# Fitting a minibinder to a YecA family protein

The surface covered by this 63-residue minibinder belongs to a YecA family protein from Pseudomonadota. It is mostly helical, with a strip of hydrophobic side chains bordered by glutamates and aspartates, and a loop at either end.

Target sequence: MQAVLSPLQLSVSPAELHGALAGWIAGGGDANGGWLAKVLADDGLAQPEDDTFKALRDATLASMEDRELNFHLLLPDDDAAVDVRGNALFDWCRAFLGGFGLAAGPNPPLSEEGSEALEDLARLAMAEAESDGDEEDEAAFAEIEEFVRVAALLLHGDCALGPRHRKRLH

Starting binder: MKKLSKKEIKKLIAEFKEMRKELKKELKNAPDEKDRREIFKILFDVIRQMFKIIGYFLPFLKR

This is the structural model for those sequences.
């Protein structure tokens, strides 16, 4: 029973973890609850409770509500190859959709723009990056990353900040 | 625009980048949350158009 859990927990990439977290938050999920195993479809995955995970969770919550648009994706460092960064971005999108879908449920209150964002994120989740490492590919990555960042914020505004996701305070 | 030259594509991207820059300024100066949300949706549309143009002529994004 115990031996199966450790390798699977160690295989979760930072992009997958951050994408799942951001998607869960954007869909109106309670970030303080136990959500990670459900979102990643891994019943054996223990949700970390260390200071690094708590800092990531708290920073992600705060940045997604930030009026200065300080939300940034957790991706490989800028010195990584652009195709490595691109494919991590697509892994981020896949995990985001998983978290968002589970948190928001079958009938999220999407704006027209939100519906477009989800459709495009779904296409990116299925995509692959291919690169010779030239300037055009770096520029493409930067624009795709910016789109994903803003799409996540739009969906958060639609689904987490509206009255639909207010739980009773009474 | 069914067939755009590489020069025309670069011009479009430059125009969208300028619009994005101006919309980010407008977003900072928005007087209330209703205006911010409307400006943000326009910003999203501009960024989405650049994303779609990239899909048309750059091979970086496969599928």

The starting binder laid its second helix along the strip, with its first helix alongside and its tail against a target loop. All structures and binding effects here were computed, not measured in a laboratory.

Each mutant was built on the best design so far, and its edits were kept only where stated. Residues named with numbers up to 63 are the binder's, and higher numbers are the target's.

## 1. Positions 36 and 44

With Arg36 to Leu and Phe44 to Tyr, predicted affinity fell sharply. In the second helix, Arg36 had hydrogen-bonded to the backbone of target Arg67, while Phe44 sat among Ala117, Phe147, Val150 and Leu154. Burying a hydroxyl there may be costly, but the mutant could not be placed reliably, so the cause is uncertain.

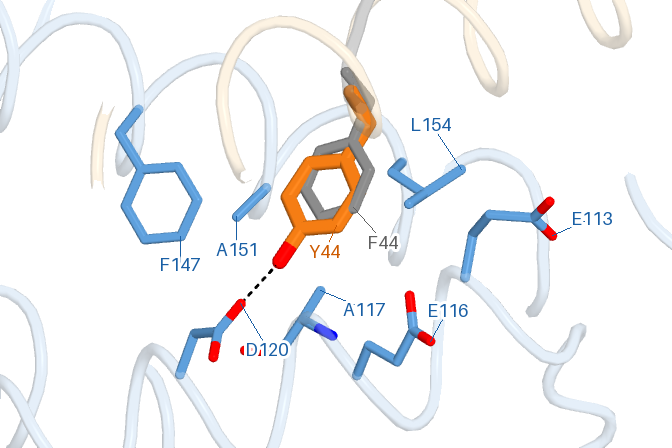
Phe44 to Tyr near target Ala117, Phe147 and Leu154, with the old side chain gray, the new one orange and target residues blue. The close-ups each come from a single predicted structure, whose polar contacts are dashed; the description keeps to bonds found in a majority of the models.

## 2. Positions 58 and 61

Leu58 to Ile and Leu61 to Tyr, both in the tail, were favored by the calculation and carried forward. Tyr61 kept leucine's contacts with target Phe90 and Leu124, and its larger ring also reached Ala127 and Ile144. Ile58 settled against Glu136, so either edit may have improved the packing.

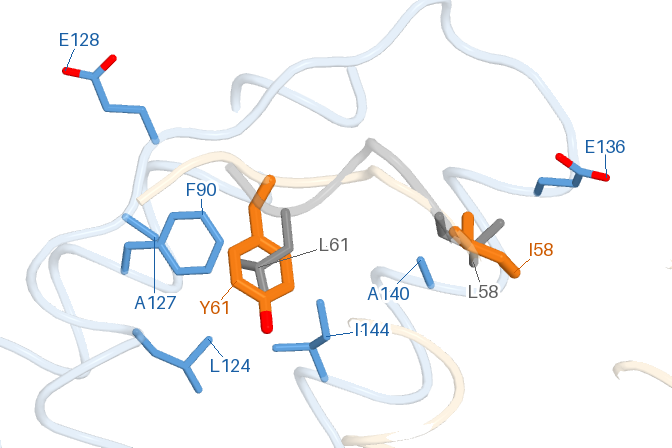
Leu61 to Tyr and Leu58 to Ile, with target Phe90, Leu124 and Glu136.

## 3. Positions 41 and 58

Lys41 to Leu with Ile58 to Tyr left predicted affinity about the same. The new side chains leaned on target Glu113 and Glu136, respectively, just as the old ones had.

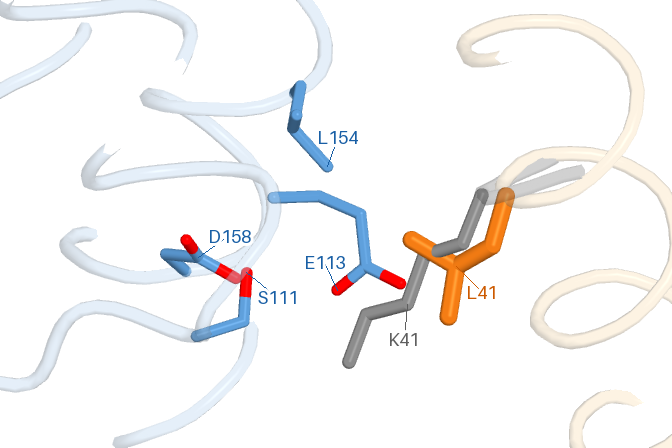
Lys41 to Leu beside target Glu113 and Leu154.

## 4. Positions 40 and 51

Phe40 to Val and Phe51 to Met were strongly disfavored by the calculation. Val40 retained target Leu154 but lost Leu69 and Leu153, while Met51 lost Asp120 and Leu124. Removing both rings may have left the second helix too loosely packed against the strip.

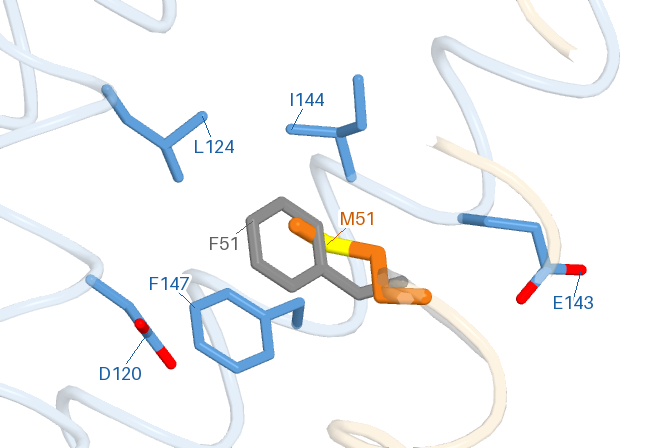
Phe51 to Met among target Asp120, Leu124, Ile144 and Phe147.

## 5. Positions 43 and 61

After Leu43 to Tyr and Tyr61 to Leu, predicted affinity decreased. Tyr43 gained a hydrogen bond to target Glu146, but binder Lys24 lost its salt bridge to that residue. In the tail, Leu61 no longer reached Ala127. Either loss could have mattered.

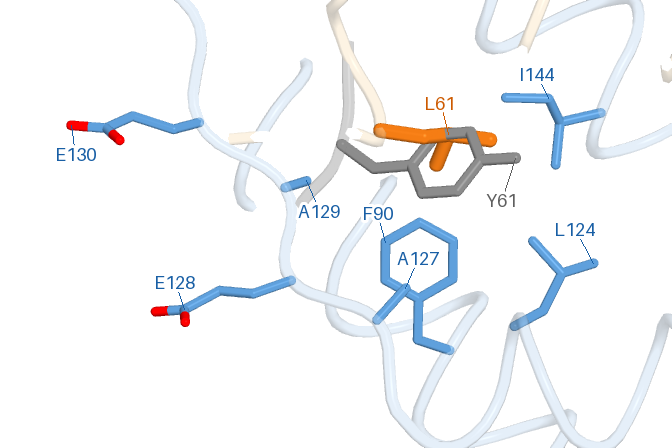
Tyr61 to Leu near target Phe90, Leu124 and Ala127.

## 6. Positions 45 and 62

Asp45 to Arg and Lys62 to His were predicted to be helpful, and both were kept. Asp45 had faced the like charges of target Glu113 and Glu116, whereas arginine formed salt bridges with them and with Glu112. Turning repulsion into attraction is a plausible explanation, although His62 also added a hydrogen bond to Glu130.

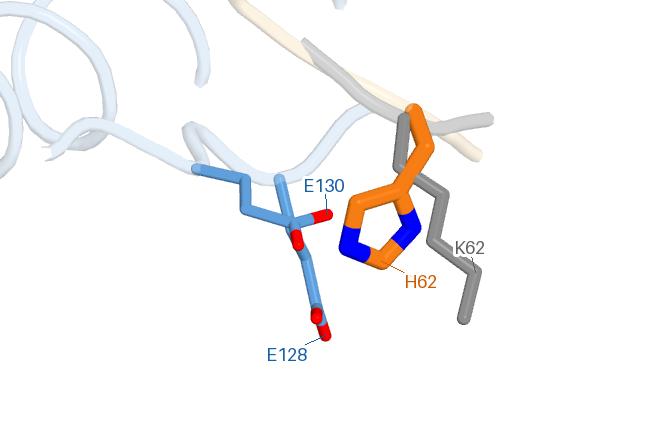
Lys62 to His beside target Glu128 and Glu130.

## 7. Positions 37, 41 and 48

Arg37 to Tyr, Lys41 to Gln and Arg48 to Lys were expected to reduce affinity greatly. Tyr37 replaced a salt bridge to target Asp158 with a hydrogen bond and extra packing. Lys48 kept the bridges to Glu116 and Asp120 but lost packing against Glu116. With Gln41 also neutral, the binder had less positive charge, which probably suited this acidic surface poorly.

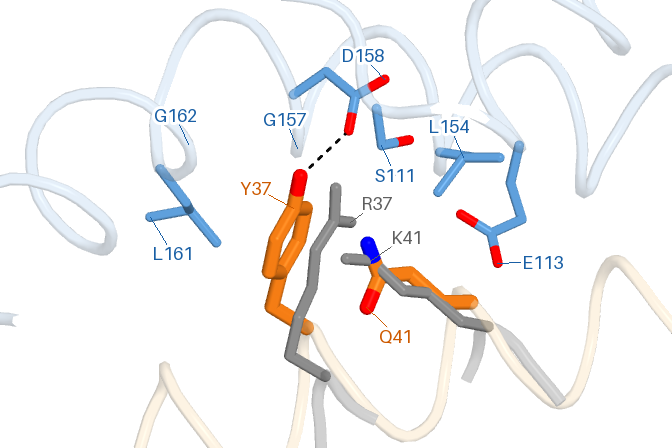
Arg37 to Tyr and Lys41 to Gln, with target Glu113, Asp158 and Leu161.

## 8. Positions 40 and 62

Pairing Phe40 to Leu with His62 to Arg was predicted to be harmful. Leu40 lost touch with target Leu69 and Val150. Arg62 formed a salt bridge with Glu130 but gave up the backbone hydrogen bond to Glu128, which may have helped hold the tail in place.

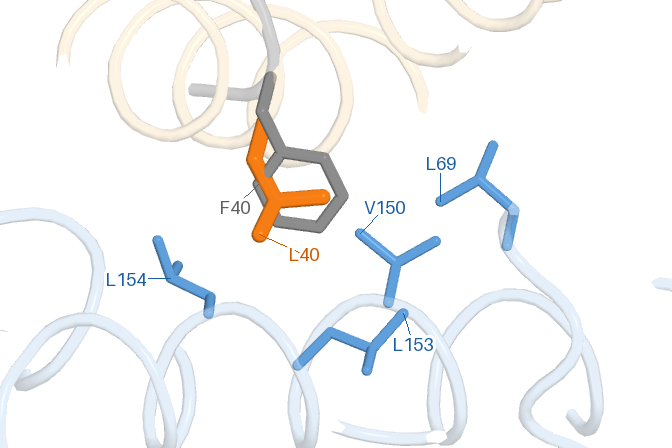
Phe40 to Leu among target Leu69, Val150, Leu153 and Leu154.

## 9. Positions 17, 47 and 60

This mutant combined Lys17 to Tyr, Ile47 to His and Phe60 to Val, and predicted affinity fell steeply. Phe60 had filled a pocket lined by target Val82, Ala129, Phe141 and Ile144. Valine only grazed the nearby loop, and the tail's backbone hydrogen bonds disappeared. Losing that anchor probably mattered, though Tyr17 also gave up a salt bridge to Glu143 and His47 lost contact with Phe147.

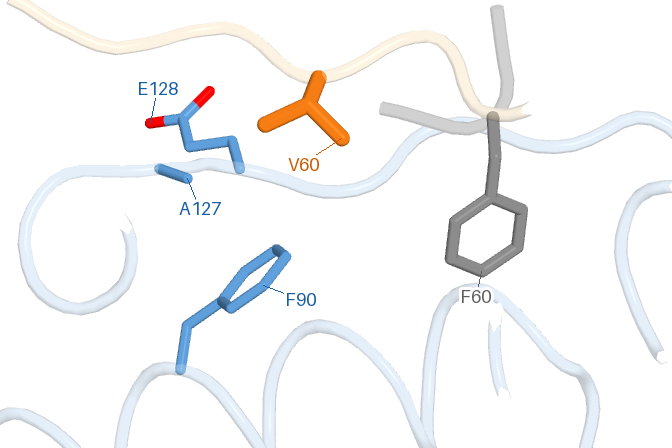
Phe60 to Val near target Phe90, Ala127 and Glu128, with the old binder overlaid on the new pose.

## 10. Positions 36 and 61

Arg36 to Asp and Tyr61 to Leu brought a large decrease in predicted affinity. The short aspartate lost both the packing against target Arg67 and the hydrogen bond to its backbone, while Leu61 again fell short of Ala127. The binder may have loosened at both ends.

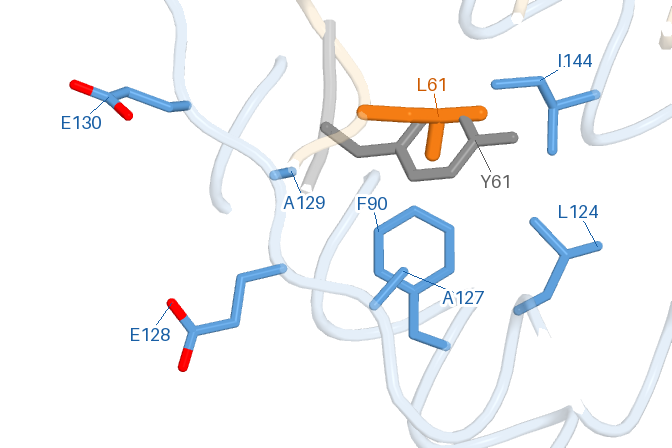
Tyr61 to Leu with target Phe90, Ala127 and Ile144.

## 11. Positions 33, 51 and 63

With Glu33 to Gly, Phe51 to Leu and Arg63 to Val, predicted affinity rose, making this the best design so far. Leu51 kept target Asp120, Ile144 and Phe147 but lost Leu124, and Val63 remained peripheral. Gly33 made no lasting contact, yet nearby Asp32 gained a salt bridge to target Arg67, and Lys28 a backbone hydrogen bond. Glycine's flexibility may have let the binder's loop settle closer.

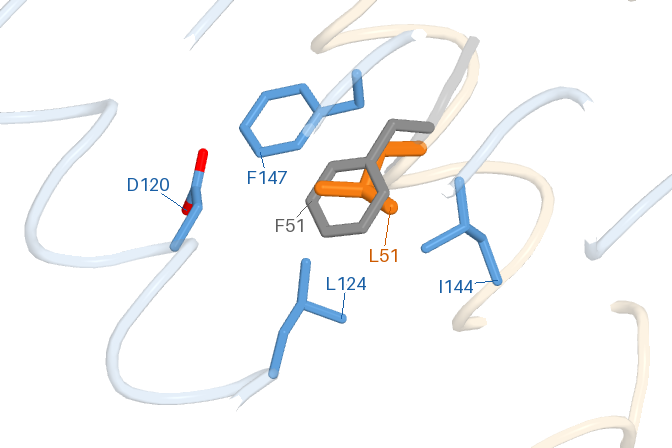
Phe51 to Leu among target Asp120, Leu124, Ile144 and Phe147.

## 12. Positions 54 and 59

Ile54 to Lys and Pro59 to Val were disfavored by the calculation. Lys54 gained a salt bridge to target Glu143 but gave up packing against Ala140, Glu143 and Ile144, apparently a poor exchange. Position 59 hardly met the target either way, although removing proline may have relaxed the tail.

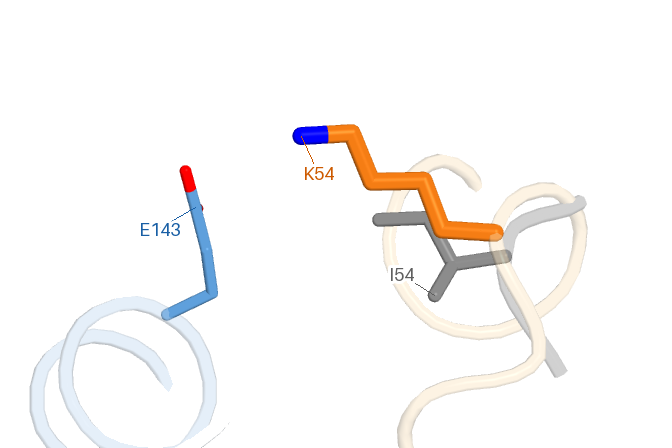
Ile54 to Lys beside target Glu143, with the old binder overlaid on the new pose.

## 13. Positions 37, 54 and 60

Arg37 to His, Ile54 to Leu and Phe60 to Leu were expected to reduce affinity. Leu60 shifted toward target Phe90 and Leu124, leaving most of the pocket and the backbone bond to Glu130. Leu54 made no stable contact, and His37 traded the Asp158 salt bridge for hydrogen bonds. At positions 54 and 60, shape may matter as much as hydrophobicity.

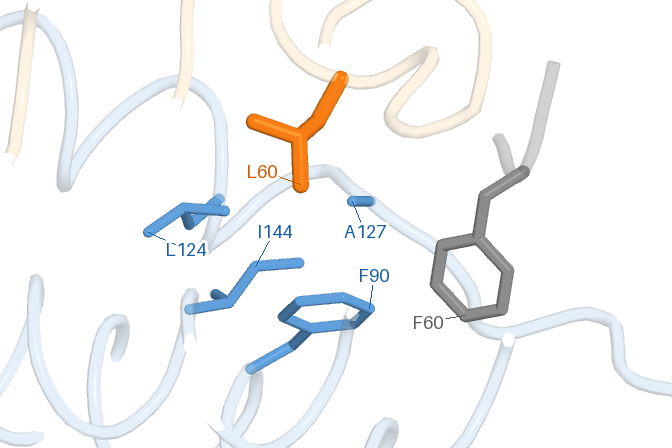
Phe60 to Leu near target Phe90, Leu124 and Ile144, with the old binder overlaid on the new pose.

## 14. Positions 13, 42 and 54

Ile13 to Leu, Ile42 to Glu and Ile54 to Val increased predicted affinity and were carried forward. Positions 13 and 42 had no persistent target contact before or after. Val54 stayed against Ala140 and Glu143 but lost Ile144. These contacts do not explain the gain.

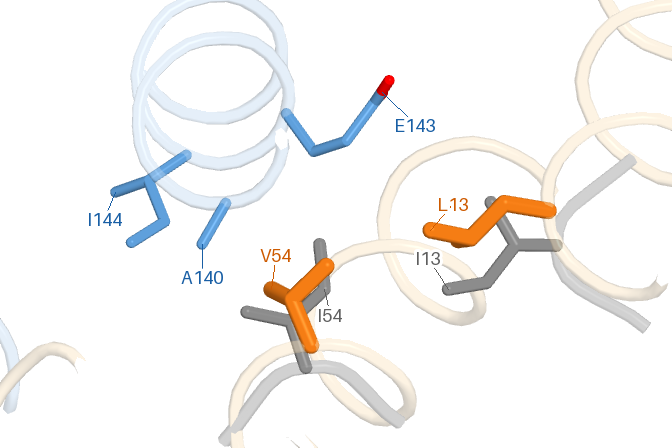
Ile54 to Val and Ile13 to Leu, with target Ala140, Glu143 and Ile144.

## 15. Positions 40 and 47

Phe40 to Met and Ile47 to Ala were predicted to be harmless, though no improvement. Met40 lost target Leu69 but held Val150, Leu153 and Leu154, and even the small Ala47 reached Phe147 and Val150. New packing between binder Leu43 and Val150 may have compensated for the lost bulk.

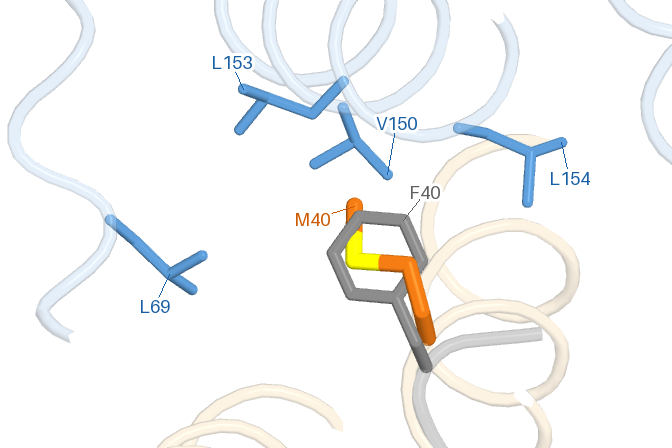
Phe40 to Met among target Leu69, Val150, Leu153 and Leu154.

## 16. Positions 27, 39 and 40

After Leu27 to Ile, Ile39 to Leu and Phe40 to Met, predicted affinity was essentially unchanged. Ile27 preserved the first helix's contact with target Leu69, and position 39 stayed off the interface. Met40 only brushed the target this time, suggesting that close packing at position 40 is not always required.

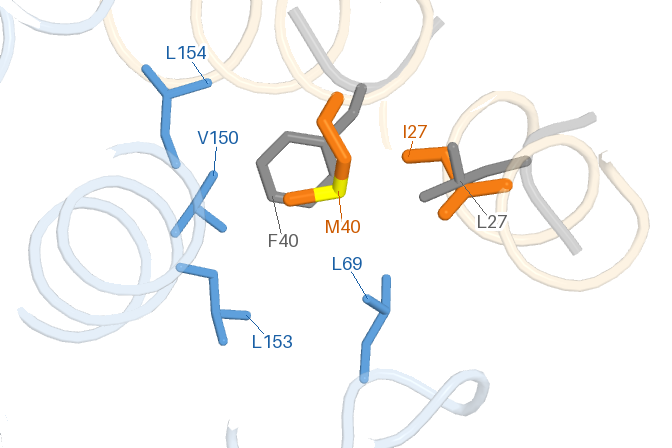
Phe40 to Met and Leu27 to Ile, with target Leu69, Leu153 and Leu154.

## 17. Positions 6 and 59

Lys6 to Pro and Pro59 to Gly were predicted to be harmful. Pro6 removed a salt bridge to target Glu136 and may have disturbed the first helix. Gly59, like the proline, had little contact, so any cost there probably came from a floppier tail.

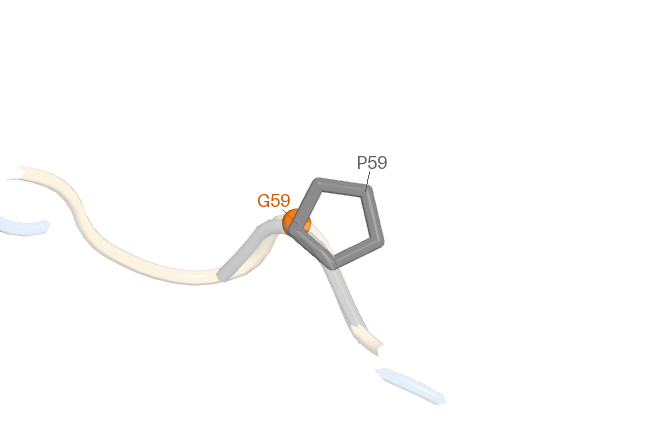
Pro59 to Gly, with no target residue close enough to be drawn.

## 18. Positions 27, 36 and 47

With Leu27 to Phe, Arg36 to Trp and Ile47 to Tyr, predicted affinity fell. Phe27 added contacts with target Arg67, but Trp36 lost the hydrogen bond to its backbone. Tyr47 kept isoleucine's partners, while binder Lys24 lost its bridge to Glu146. The larger rings may have crowded their neighbors.

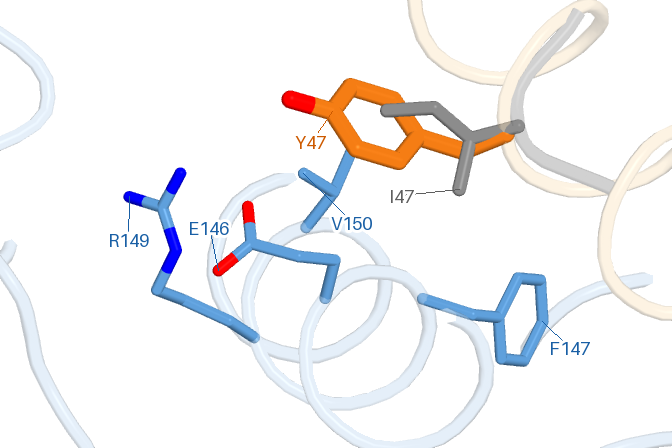
Ile47 to Tyr beside target Glu146, Phe147 and Val150.

## 19. Positions 36, 41 and 43

Arg36 to Tyr, Lys41 to Ser and Leu43 to Met were neither favored nor disfavored by the calculation. Tyr36 lay against target Arg67 without arginine's hydrogen bond, Ser41 hydrogen-bonded to Glu113, and Met43 reached Leu69. The gains and losses may have balanced.

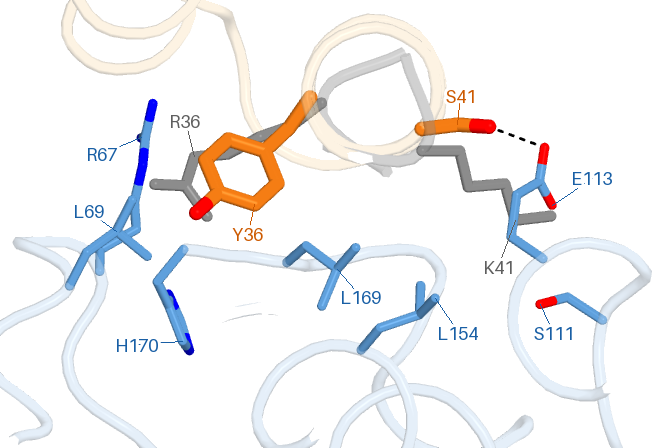
Arg36 to Tyr and Lys41 to Ser, with target Arg67, Leu69 and Glu113.

## What this target wants from a binder

Mutant 14 was the best overall, with a confidently modelled interface and a predicted affinity far above that of the start. It carried Ile13 to Leu, Glu33 to Gly, Ile42 to Glu, Asp45 to Arg, Phe51 to Leu, Ile54 to Val, Leu58 to Ile, Leu61 to Tyr, Lys62 to His and Arg63 to Val.

Final binder: MKKLSKKEIKKLLAEFKEMRKELKKELKNAPDGKDRREIFKELFRVIRQMLKIVGYFIPFYHV

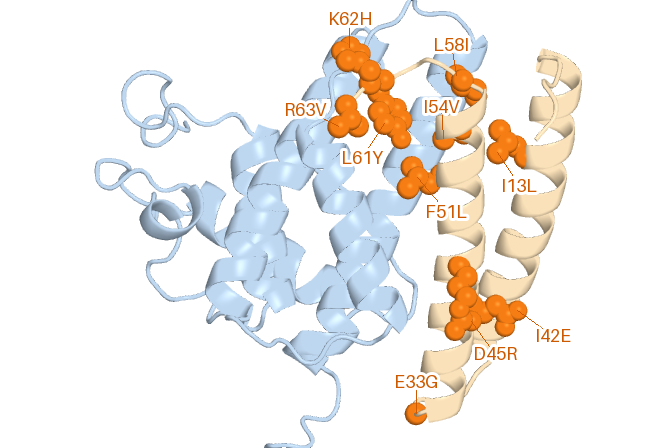
The final complex, with the target pale blue, the binder pale orange and side chains that differ from the start as orange spheres.

Because the edits came in groups, single-position preferences are inferences. Along the second helix, the predictions favor a hydrophobic face: Phe44 at the center, Phe or Met at 40, Ile or Ala at 47, Leu at 51, and a beta-branched Val or Ile at 54. In the tail, they favor Pro59, Phe60 in its pocket and Tyr61 beside it, with the backbones of Phe60 and His62 bonded to the target's loop.

Around that core, the predictions favor positive side chains facing the target's acids, notably at binder positions 6, 37, 45 and 48, while position 41 is more forgiving. They argue against aspartate at 36 or 45, polar rings at 44 or 47, lysine or leucine at 54, a smaller side chain at 60, and edits that undo the tail's backbone hydrogen bonds.